# Mutating a minibinder against demethylmenaquinone methyltransferase

The target is demethylmenaquinone methyltransferase from Bacillales, an enzyme of menaquinone (vitamin K2) biosynthesis.

Target sequence: MSQEELDQQSKLEKVHNVFEKVSPGYDKMNAVISFQLHKGWRKETMDDMMIVQGAKALDVCCGTADWTLSMAEAVGEEGEVIGFDFSANMLAEGQKKVDASSFENITLIEGNAMELPFEDNSFDYVTIGFGLRNVPDYLTVLKEINRVLKPGGLFACLETSQPTLPVYRQLYFGYFKYVMPLFGRVFAKSYKEYAWLNDSTRLFPDKERLAQLLVKAGFVAVTYKSFSGGAAATHMGVKKS

The starting binder has 68 residues and two helices: MRELTLEELEKFHSKKMRRDLEAIEEVIENAGEMSPEEVIAKLREALESMEFYFQRFLAAVEELERRQ

The site includes a target strand running through T223, Y224, K225 and S226, a helix bearing the acidic E44, D47 and D48, and a loop with the hydrophobic M50 and V52. All structures and outcomes here reflect a computed view of the interface, not laboratory measurements. Each design is compared with the parent sequence, the best one so far.

## P36V and F52D

Q: What do P36V and F52D do in the binder's second helix?

A: They are expected to reduce affinity. Binder P36 has no stable contact, but F52 rests against target D48, T223, Y224, K225 and M236. The variant cannot be placed reliably, plausibly because aspartate removes a broad ring and brings negative charge near D48, though P36V may contribute.

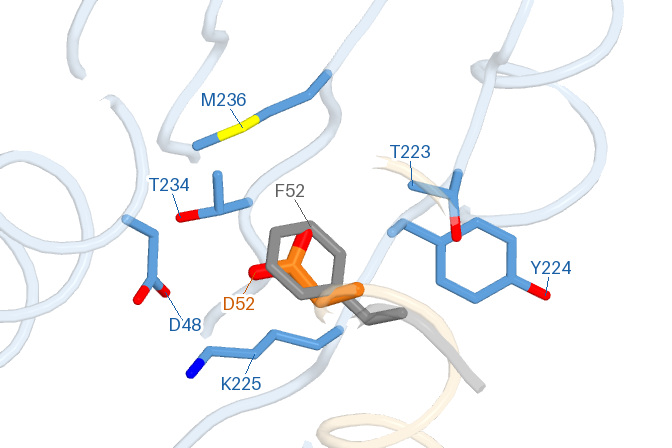
F52D overlaid on the parent pose near target D48, K225 and M236, with the old side chain gray, the new one orange and target residues blue. In every panel, a dashed line is a polar contact in that particular model; only those that persist from model to model count as bonds in the text.

## A41E and S49T

Q: How does the binder fare with A41E and S49T?

A: It is predicted to bind worse. Binder A41 has no consistent partner, S49 only grazes target K225, and the variant's placement is uncertain. Larger side chains might crowd the interface, but these sparse contacts do not establish a cause.

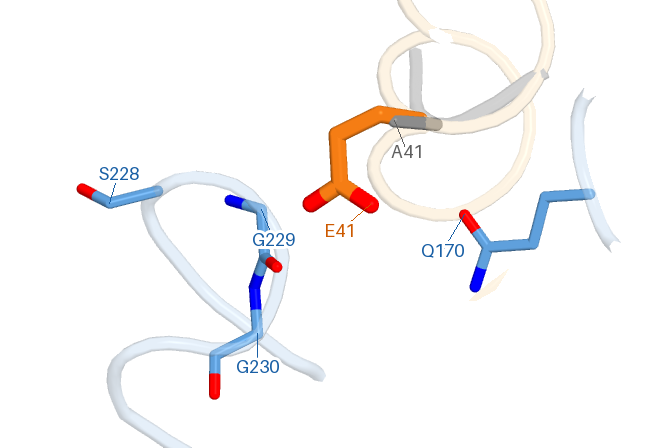
A41E overlaid on the parent pose near target Q170 and S228 to G230.

## A31L

Q: What follows from A31L in the binder's first helix?

A: The design comes out ahead in the prediction and becomes the parent sequence. Neither alanine nor leucine steadily touches the target, so contacts do not explain the gain. Better packing within the binder is one possibility.

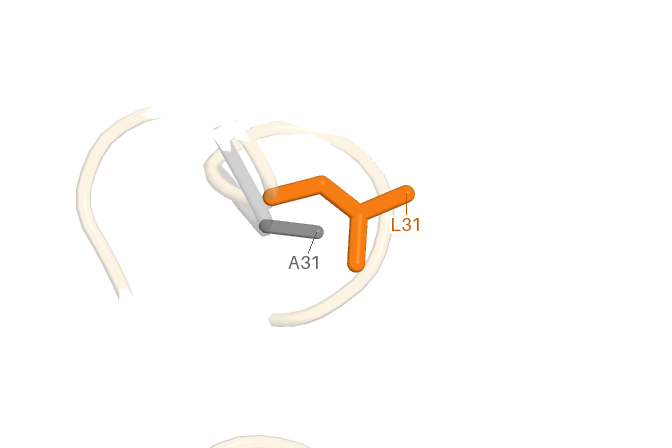
A31L with the old binder overlaid on the new pose and no target residue close enough to draw.

## K16M

Q: Does the binder mutation K16M change the prediction?

A: The predicted effect is about neutral, and K16 stays. Lysine forms salt bridges with target E44 and D48, whereas methionine only brushes D48. The pose shifts, binder E45 leaves target F227, and binder Y53 loses its hydrogen bond to E44. The salt bridges appear dispensable, perhaps because water competes for these charges.

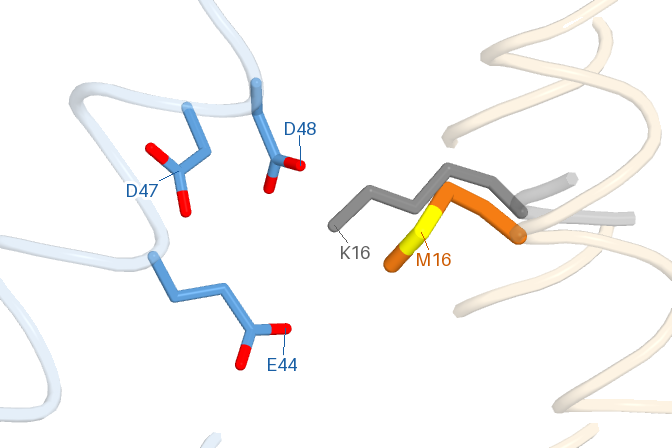
K16M beside target E44, D47 and D48.

## A59I

Q: What happens with A59I in the binder's second helix?

A: It is disfavored by the calculation. Alanine lightly touches target A221, and the isoleucine variant has no dependable pose. A bulky, beta-branched side chain may fit poorly here or weaken the helix.

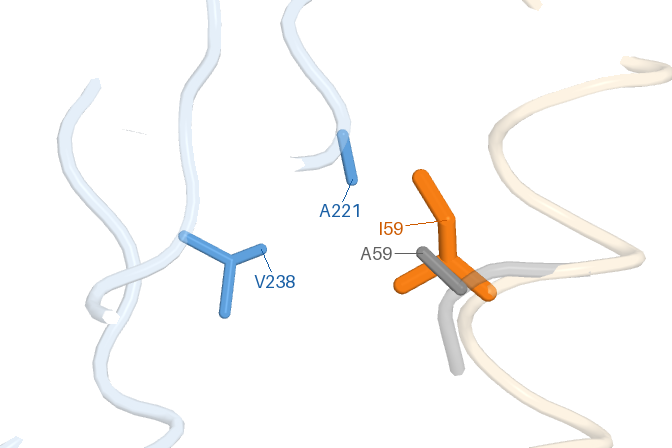
A59I beside target A221 and V238.

## L4Q and F52L

Q: How does the binder respond to L4Q with F52L?

A: It is predicted to bind far worse. Binder L4 lies against target M50 and V52, while F52 covers the strand around Y224. No reliable pose emerges. Glutamine makes a hydrophobic contact polar, and leucine offers less surface than a ring, so either could be responsible.

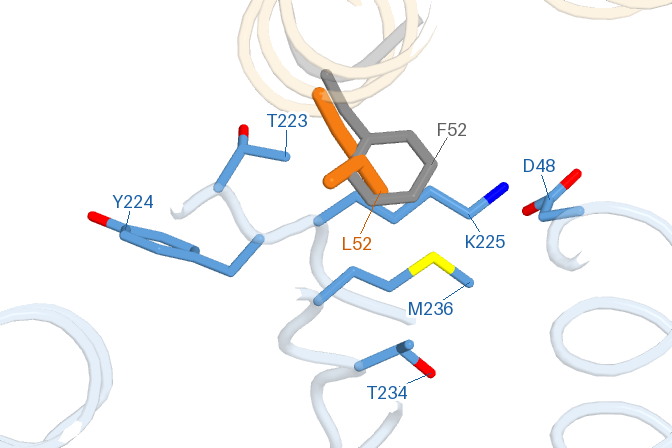
F52L overlaid on the parent pose near target D48, T223 to K225 and M236.

## E8F and E45D

Q: What is the effect of E8F and E45D on the binder?

A: The predicted effect is strongly negative. Binder E8 only skims target M50, but E45 lies along S226 and F227 and hydrogen-bonds to the G229 backbone. The variant cannot be positioned with confidence. Aspartate keeps the charge yet may be too short for that bond, although E8F is not ruled out.

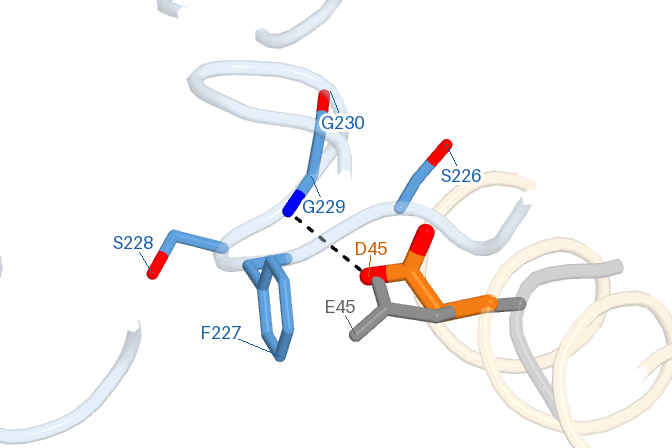
E45D beside target S226 to G230.

## R56H

Q: How does the binder mutation R56H compare with the parent sequence?

A: It is expected to reduce affinity greatly. Arginine stretches across target L154, T223 and M236, and histidine leaves no trustworthy pose. This lone mutation suggests that arginine's long, flexible side chain supplies packing that a short ring cannot.

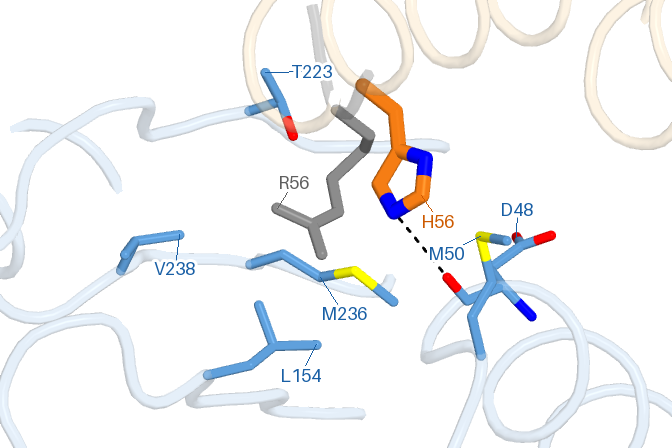
R56H near target L154, T223 and M236.

## L4P and F12H

Q: Where do L4P and F12H leave the binder?

A: It comes out behind in the prediction. Binder L4 contacts target M50 and V52, and F12 contacts D47, D48 and M50. The new arrangement is uncertain, but both mutations could thin the hydrophobic cover over M50.

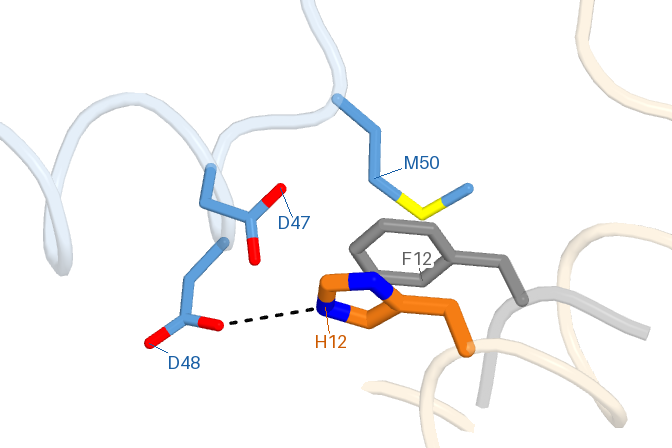
F12H beside target D47, D48 and M50.

## E45P and F52Y

Q: What does the calculation make of E45P with F52Y in the binder?

A: It strongly disfavors them. Binder E45 normally reaches the target's G229 backbone and F52 sits against the strand, but the variant finds no convincing pose. Proline removes the hydrogen-bonding side chain and may distort the helix, while tyrosine's hydroxyl may not fit. Their effects cannot be separated.

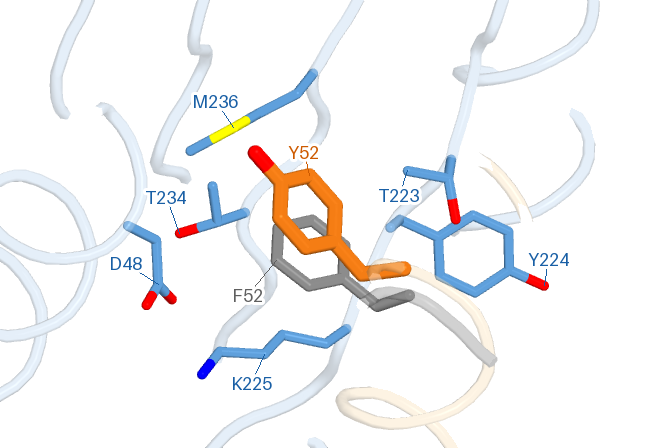
F52Y overlaid on the parent pose near target D48, T223 to K225 and M236.

## R44Y and R56Y

Q: What happens when the binder carries R44Y and R56Y?

A: It is predicted to bind much worse. Binder R44 has no lasting contact in the parent sequence, whereas R56 meets target L154, T223 and M236. No dependable pose results. Given R56H, the likelier cause is another ring replacing arginine at position 56.

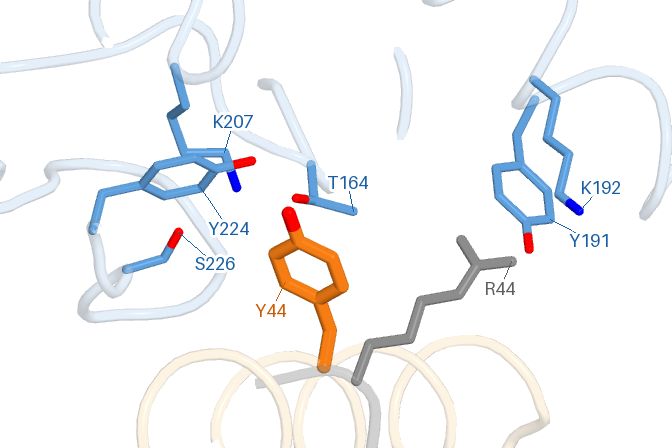
R44Y overlaid on the parent pose near target T164, K207 and S226.

## E3Y and K42R

Q: How do the binder mutations E3Y and K42R fare?

A: They are favored by the calculation, and both join A31L in the parent sequence. Binder E3 has no stable partner, while Y3 grazes target V52 and L4 loses its packing there. Position 42 makes no steady contact either way. Tyrosine may suit the hydrophobic loop, but so light a touch hardly explains the gain.

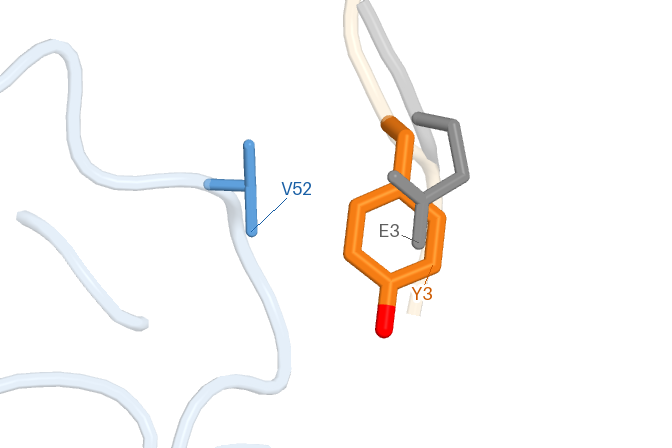
E3Y near target V52, with the old binder overlaid on the new pose.

## Q55N and A60S

Q: What do Q55N and A60S do in the binder's second helix?

A: They are expected to enhance affinity, and both are kept. Binder N55 retains glutamine's packing against target T223 and adds a hydrogen bond to it. S60 brushes target M50, where alanine has no steady contact. As the pose shifts, binder E45 gains packing against target S226 and binder M1 leaves target G54. The shorter amide may align better with threonine's hydroxyl, though neither mutation is tested alone.

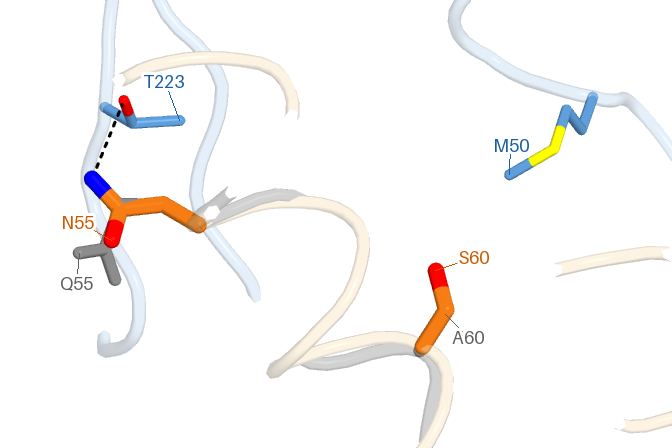
Q55N and A60S near target T223 and M50.

## E48L and E63L

Q: What results from E48L and E63L in the binder?

A: The design falls far behind in the prediction. Binder L48 still lies against target Y224 and K225, but lacks glutamate's salt bridge to K207 and hydrogen bonds to the S226 backbone and side chain. L63 settles against target G152 and V238, where E63 only skims G152 and S241. Binder N55 also loses hold of T223, and binder R66 loses its hydrogen bond to S241. The added packing probably cannot repay the lost polar network.

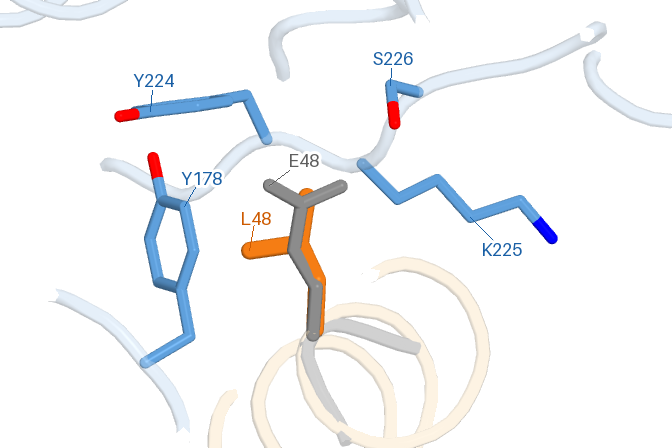
E48L near target Y224, K225 and S226, with the old binder overlaid on the new pose.

## L4P and I28L

Q: How does the binder fare when L4P is paired with I28L?

A: It is predicted to bind better, and both mutations are kept. Binder P4 touches target M50 more lightly than leucine does, and position 28 has no steady contact before or after. Binder M1 trades target V52 and A55 for M50 and a backbone-to-backbone hydrogen bond with Q53. Binder Y3 settles onto V52, while F12 leaves target D47. Proline may reshape the N-terminal loop. The earlier L4P loss may therefore stem from F12H, although the parent sequences differ.

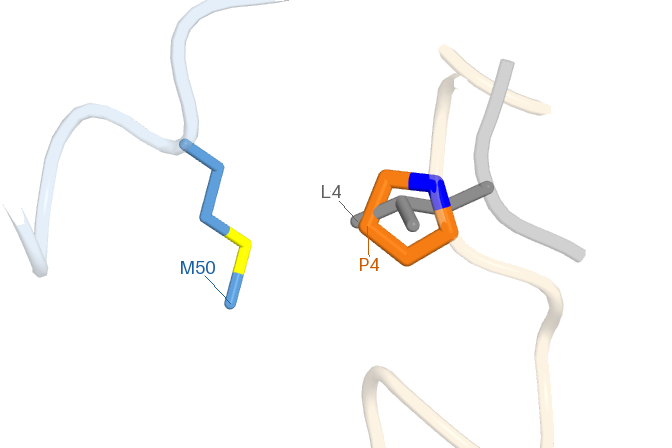
L4P beside target M50.

## The resulting binder

The best design carries E3Y, L4P, I28L, A31L, K42R, Q55N and A60S. It is predicted to bind far better than the start, with a confidently modelled interface.

Final sequence: MRYPTLEELEKFHSKKMRRDLEAIEEVLENLGEMSPEEVIARLREALESMEFYFNRFLASVEELERRQ

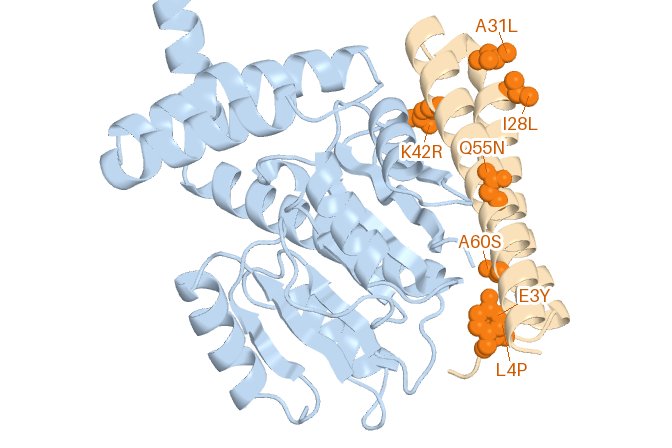
The final complex, with the target pale blue, the binder pale orange and side chains that differ from the start as orange spheres.

## What this target wants

The predictions favor a helix laid along the target's strand, with phenylalanine at binder position 52 and a long arginine at 56 packing against target T223 and M236. Polar contacts surround them: binder E48 meets target K207 and S226, E45 reaches the G229 backbone, and N55 bonds to T223. Binder Y53 and R19 engage the acidic helix, though neither is varied.

At the target's M50 and V52 loop, the predictions favor cover from the binder's hydrophobic M1, Y3, L9 and F12, and they accommodate proline at position 4. The charge at 16 appears optional, and leucine at 31 helps without a steady target contact.

They disfavor rings at 56 and isoleucine at 59. Replacing F12 or F52, putting aspartate or proline at 45, and making 48 hydrophobic also look best avoided, although that evidence comes only from paired mutations.